# A minibinder on the ascorbate-specific EIIA component

The surface covered by this binder combines helices and loops, with exposed aromatic and aliphatic side chains bordered by acidic residues. It belongs to the ascorbate-specific EIIA component of a phosphotransferase system from Mycoplasmatota. All structures and binding effects described here are calculated, and none is measured.

Target sequence: MSNLFNPKMTKYVNDKLDWVEVINKGVEILVENGYAKQTLADAILESTKQFGAYYVLERGLALLHAAPGDYALKNGTSVMILDDFVRFNNQEDKEARIIVTLSAVDSSSHLNILQEFSHYFMNDEFKKEILQVKNIEEFWNLIDKYKA

Starting binder, 93 residues: MLEREVEEAIRAGDLQRARELFFVLAVHSLGPHGAQVYGVARKIIKEKIPPEEARRLVRDFSREFRERLGPEVDDVLRALRKYVEAELEKRAQ

Here is the predicted structure of the unmutated complex.
């Protein structure tokens, strides 16, 4: 079982959401499962005002995260695969459909999650394939194909 | 510690591994600020910025970033420089 991907917190999302709704929903999944408080979404939005959509790491991929704070209860992620790309903060170059939302309790205990994240998402072949996924079953098949 | 692993990956010629480790170091150490550092490196590489301009961009970014955030960012900035240099050297081959 992956430290990064929890089946209960990994969803294919068909709904049309704007970028604020995406952030709120990504955090909501964590909240529903006891990983974070909803104020994590406020922290990400506040950081967006200061830094722009920093969490859109490359086209297609966002790692929603914020500075340490009381809103993180357990280390973990939610994952949403959106049916369409969403443009964040009205920034033309900040579009994504793979949305990973990170809850991290402290600076040291989430390292394994980031390492697993980089294994998948810094692999350009995986990145190309994940952007073509059309449902949750295809997502899991692809994760299995690339698991270390 | 992660900085040394970035260096080891570079010495091994494993730039993909170096990229992964650099990302982890930056985000783990600095959160949102770390995403900015990773972004500078990726912009230089993806836009194929010429080596002299790339080195100037890294130097200028690093000076401003360190001035704003203090010495705790030194590990991340050293990794930025080493990773970008390794990518520039690979491009020249």

Binder helix 2 lies along the target stretch from S107 to D124, while helix 3 meets target F51, Y54 and E58. Each candidate carries one substitution in the binder and is compared with the baseline, the best design up to that point.

## The M122 face and its borders

The first candidate, E20I, comes out behind in the prediction. The original glutamate on helix 2 rests against target S118 and M122. Isoleucine instead meets L57, F117 and M122, and the whole binder shifts. Although new contacts form elsewhere, binder Q16 and R19 lose their hydrogen bonds to the M122 backbone. The added hydrophobic contact probably does not repay the disturbance.

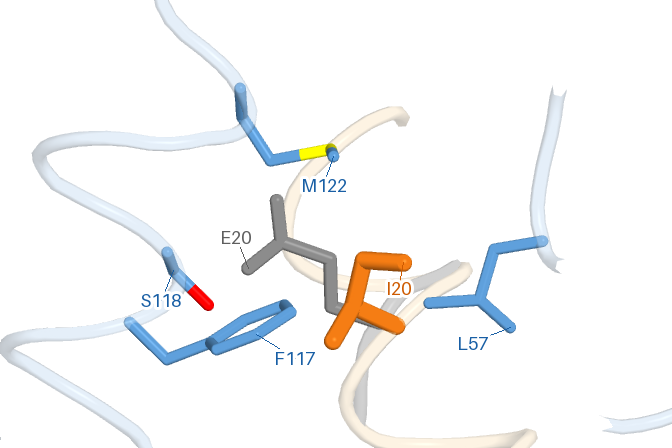
E20I with target L57, F117, S118 and M122, the old binder laid onto the new pose; in close-ups the old side chain is gray, the new one orange and the target blue. Here and below, any dashes link polar atoms that lie close in one sampled model; some don't hold up in repeat predictions, and the text doesn't count them.

With P32Y, predicted binding is essentially unchanged. The proline in helix 3 contacts target F51, Y54, H65 and A66, and tyrosine keeps these while reaching A67. The site evidently has room for a large ring but does not reward this one, so proline stays.

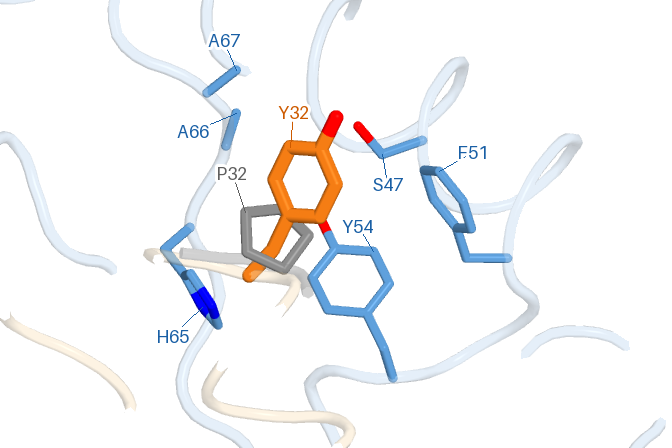
P32Y with target S47, F51, Y54, H65, A66 and A67.

K46H also leaves predicted binding about level and is not kept. Lysine and histidine at this helix 3 position both only graze target E58, which suggests that the positive charge contributes little here.

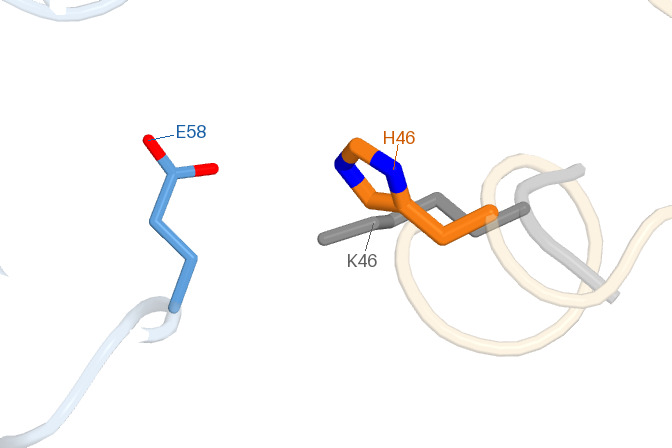
K46H with target E58.

F23Y is predicted to weaken binding greatly. The phenylalanine on helix 2 sits among target L57, F117 and M122, and with tyrosine no reliable binding arrangement emerges. There are thus no new contacts to inspect, but a hydroxyl would plausibly be both crowded and short of hydrogen-bond partners in this nonpolar pocket.

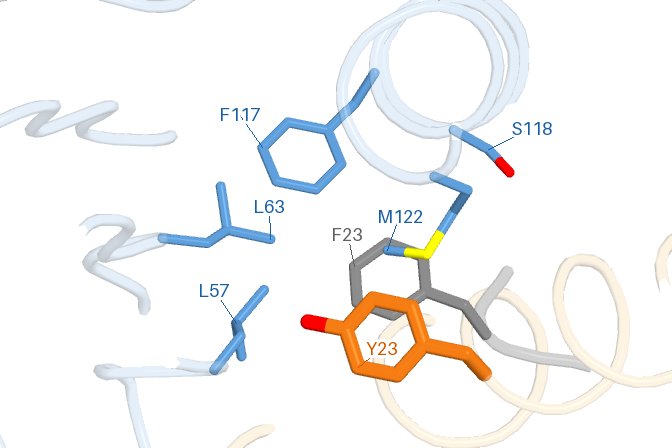
F23Y with target L57, L63, F117, S118 and M122.

## Around the L57 loop and the L111 helix

G39S comes out ahead in the prediction. Glycine in helix 3 makes no lasting contact with the target, whereas serine forms a hydrogen bond to the backbone of target L57. Binder R42 also settles against target E58, while binder H28 loses some contact with S107. A small hydroxyl side chain seems well suited to reaching the loop backbone, and serine generally favors a helix more than glycine does. G39S enters the baseline.

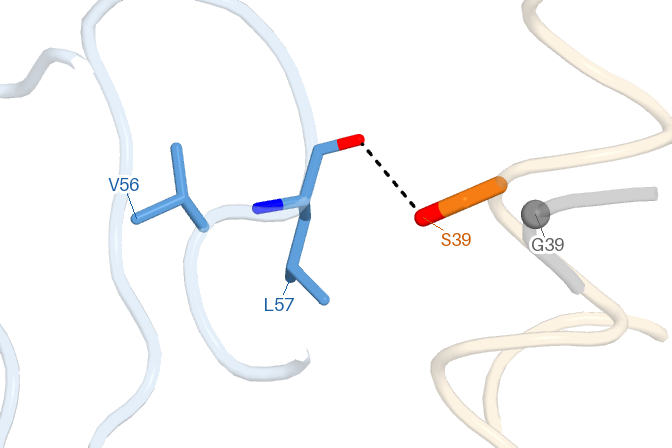
G39S with target V56 and L57.

The H28F candidate is far inferior by the score. Histidine on helix 2 forms a hydrogen bond to the backbone of target S107 and touches S108 and L111. Phenylalanine cannot make that bond and lies instead against L63, L102, H110 and L114. At the other end of the helix, binder Q16 and R19 lose their hydrogen bonds to M122, and R19 its salt bridge to D124. The ring's new placement may pull the helix away from these polar partners.

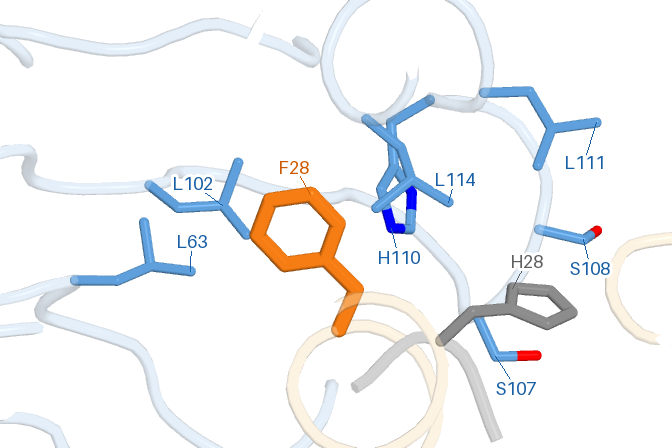
H28F with target L63, L102, S107, S108, H110, L111 and L114.

Predicted binding is sharply reduced by Y38V. Tyrosine extends from helix 3 to target M122, while the shorter valine finds no steady partner. Binder S39 also loses its bond to L57, and binder F23 its contact with S118. The large side chain probably supports its neighbors as well as covering the methionine.

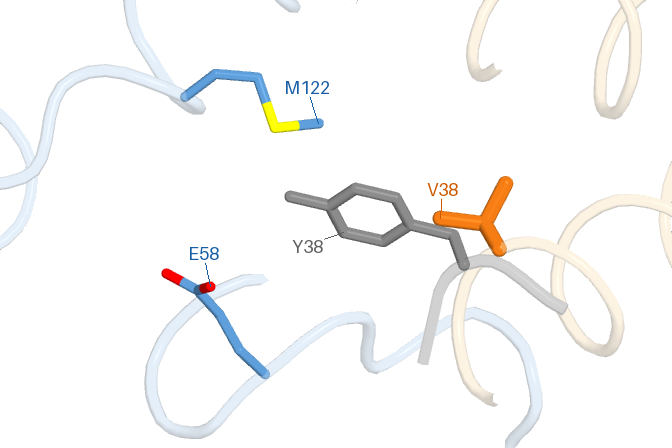
Y38V with target E58 and M122.

The F23L candidate is predicted to bind more weakly. Leucine retains the phenylalanine's contacts with target F117, S118 and M122 but no longer reaches L57. Binder Y38 now touches L57 and binder V27 gains L63 and H65, yet R19 loses its hold on M122 and D124. Leucine appears to have suitable chemistry but too little bulk to preserve the surrounding fit.

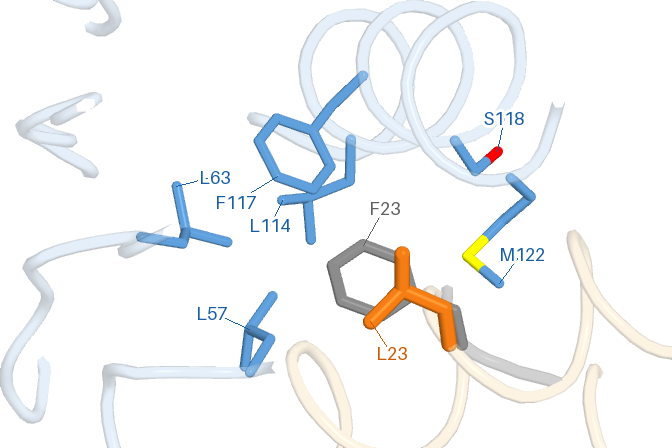
F23L with target L57, L63, L114, F117, S118 and M122.

## The F51 patch and the surroundings of M122

H33I falls far behind in the prediction. Histidine in helix 3 lies against target F51, and isoleucine keeps no consistent target contact. The backbone of binder G31 gains a hydrogen bond to target H65, but the distant Q16 and R19 lose theirs to M122. A flat ring may suit F51 better than a branched chain, and losing that support may tilt the binder.

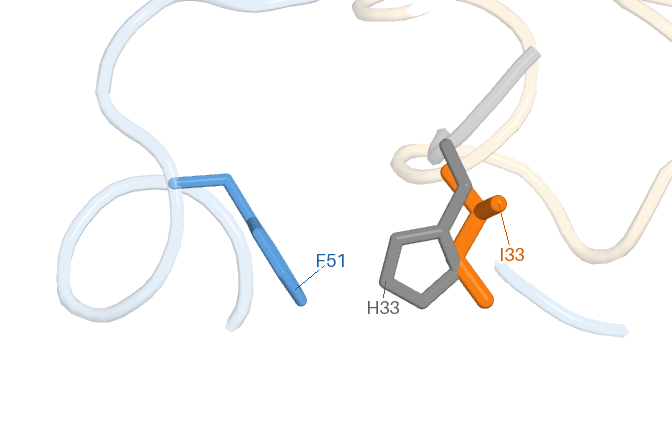
H33I with target F51.

R19F is predicted to weaken binding severely. Arginine on helix 2 lies along target M122, donates a hydrogen bond to its backbone and forms a salt bridge with D124. Phenylalanine preserves only the nonpolar contact, and the bond from binder S39 to L57 disappears too. This acidic edge seems to need arginine's combination of a long hydrocarbon stem and a charged, hydrogen-bonding tip.

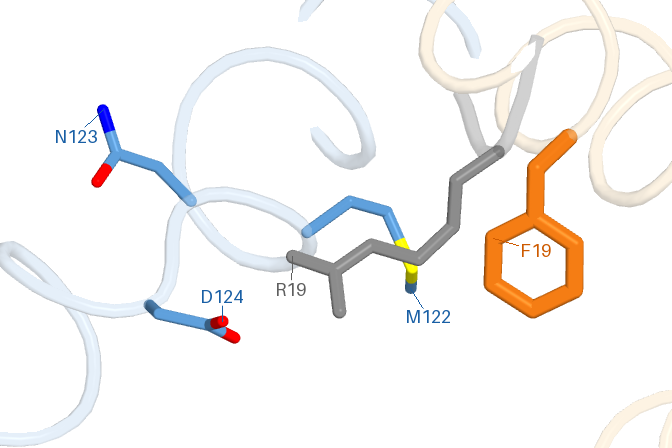
R19F with target M122, N123 and D124.

F23Y, now made on the baseline containing S39, is again far inferior by the score. The phenylalanine's fit against target L57, F117, S118 and M122 gives way to a complex that cannot be modelled with confidence. Serine at position 39 evidently does not make the extra hydroxyl tolerable.

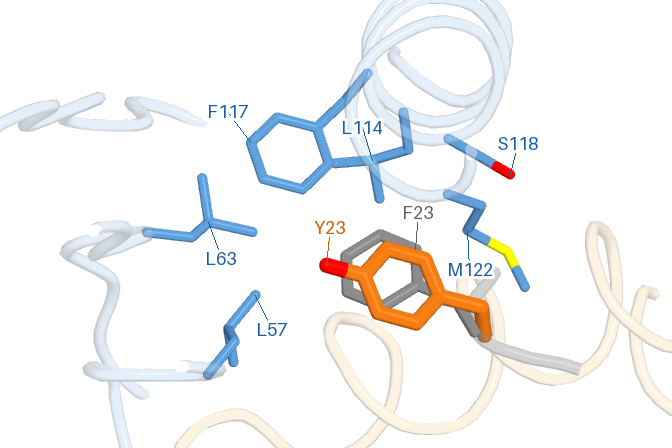
F23Y on the S39 baseline, with target L57, L63, L114, F117, S118 and M122.

With F23S, predicted binding is greatly reduced. Serine removes the ring from the same pocket, and no dependable placement of the binder is found. Taken with tyrosine and leucine, this suggests that the pocket selects for both size and a wholly nonpolar side chain.

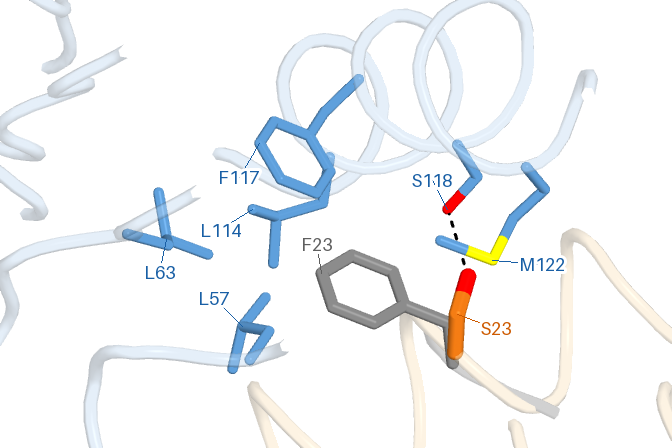
F23S with target L57, L63, L114, F117, S118 and M122.

## Near S118, the outer surface and Y54

E20Q is predicted to strengthen binding. Glutamine touches target S118 and M122 just as glutamate does. Nearby, binder F23 gains contact with L63 and binder Y38 with L57, while H28 loses S108. A neutral amide may be easier than a carboxylate to shield partly from water, and unlike the isoleucine tried earlier it keeps the original shape and partners. Q20 joins S39 in the baseline.

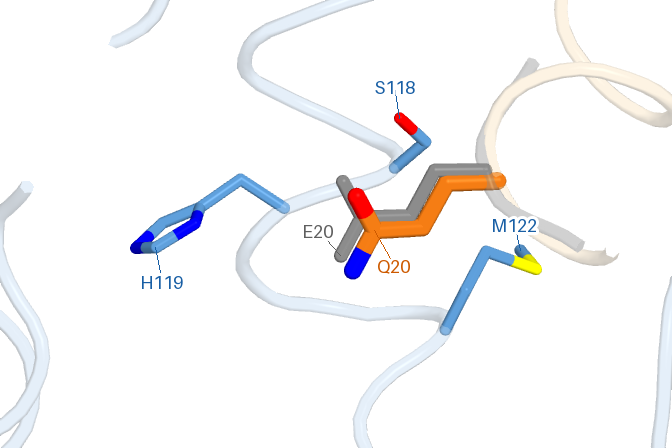
E20Q with target S118, H119 and M122.

R68E makes no appreciable difference to predicted binding. Neither residue at this helix 4 position has a steady contact with the target, which likely explains why even a charge reversal is tolerated. Arginine is retained.

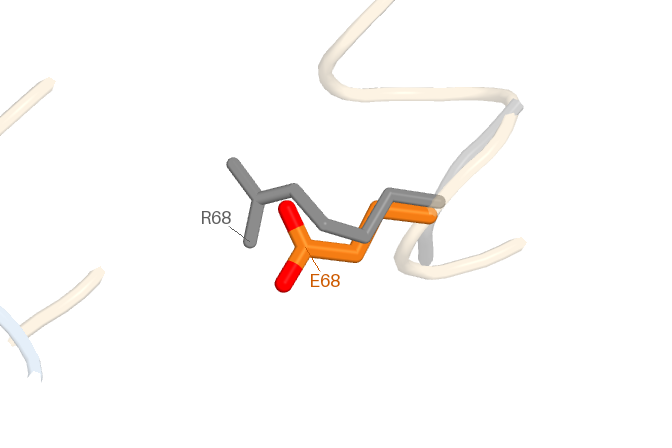
R68E, with no target residue close enough to be drawn.

The P32I candidate is superior by the score. Isoleucine keeps the proline's contacts with target F51, Y54 and A66 and gives up H65. Binder H28 regains S108, and binder K46 is no longer close to the like-charged target K127, although Q16 loses its hydrogen bond to M122. The contacts do not clearly explain the gain. Since tyrosine is neutral here, the branched aliphatic shape may matter more than added bulk or the removal of proline. I32 is carried forward.

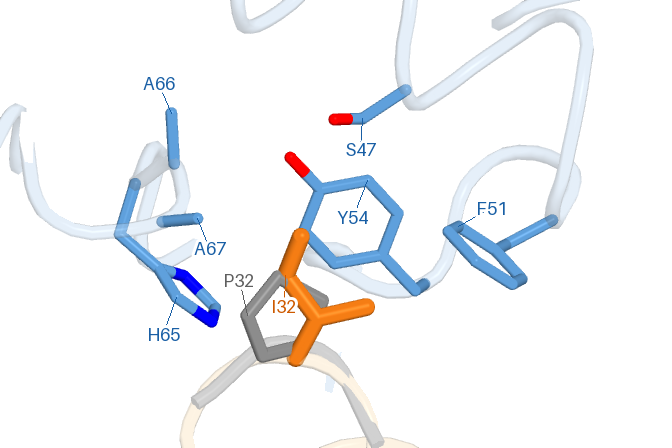
P32I with target S47, F51, Y54, H65, A66 and A67.

## The interface as a whole

The best design combines G39S, E20Q and P32I. It is predicted to bind far more tightly than the starting binder, and its interface is modelled with confidence.

Final binder: MLEREVEEAIRAGDLQRARQLFFVLAVHSLGIHGAQVYSVARKIIKEKIPPEEARRLVRDFSREFRERLGPEVDDVLRALRKYVEAELEKRAQ

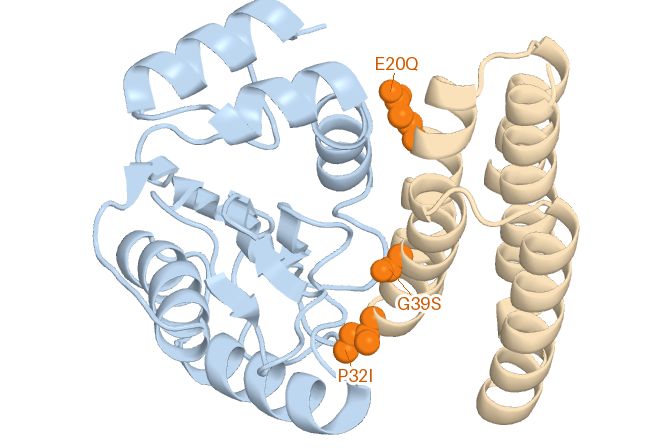
The whole final complex, with the target pale blue, the binder pale orange and the side chains that differ from the start as orange spheres.

The predictions favor a nonpolar center built on binder F23, set among target L57, F117 and M122, with a large side chain such as Y38 beside it. At the acidic edge they favor R19, which bonds to the M122 backbone and pairs with E58 and D124. Position 20 does best with neutral, polar glutamine. On the F51 patch, the preferred pair is aliphatic I32 and the ring of H33.

Histidine is favored over phenylalanine at binder position 28, and serine over glycine at 39, although neither residue's hydrogen bond to the target backbone is evident in the final model. Binder V24 and V27 cover target L114, and R42 and K43 pair with E58 and D93, but these positions are untested. The substitutions at 46 and 68 matter little.

The changes to avoid are a hydroxyl or a smaller side chain at 23, branched aliphatic residues in place of the rings at 33 and 38, and hydrophobic replacements at 19, 20 and 28. Several of these create new contacts while disrupting those of R19, so the predictions favor added contact only where the rest of the interface keeps its fit.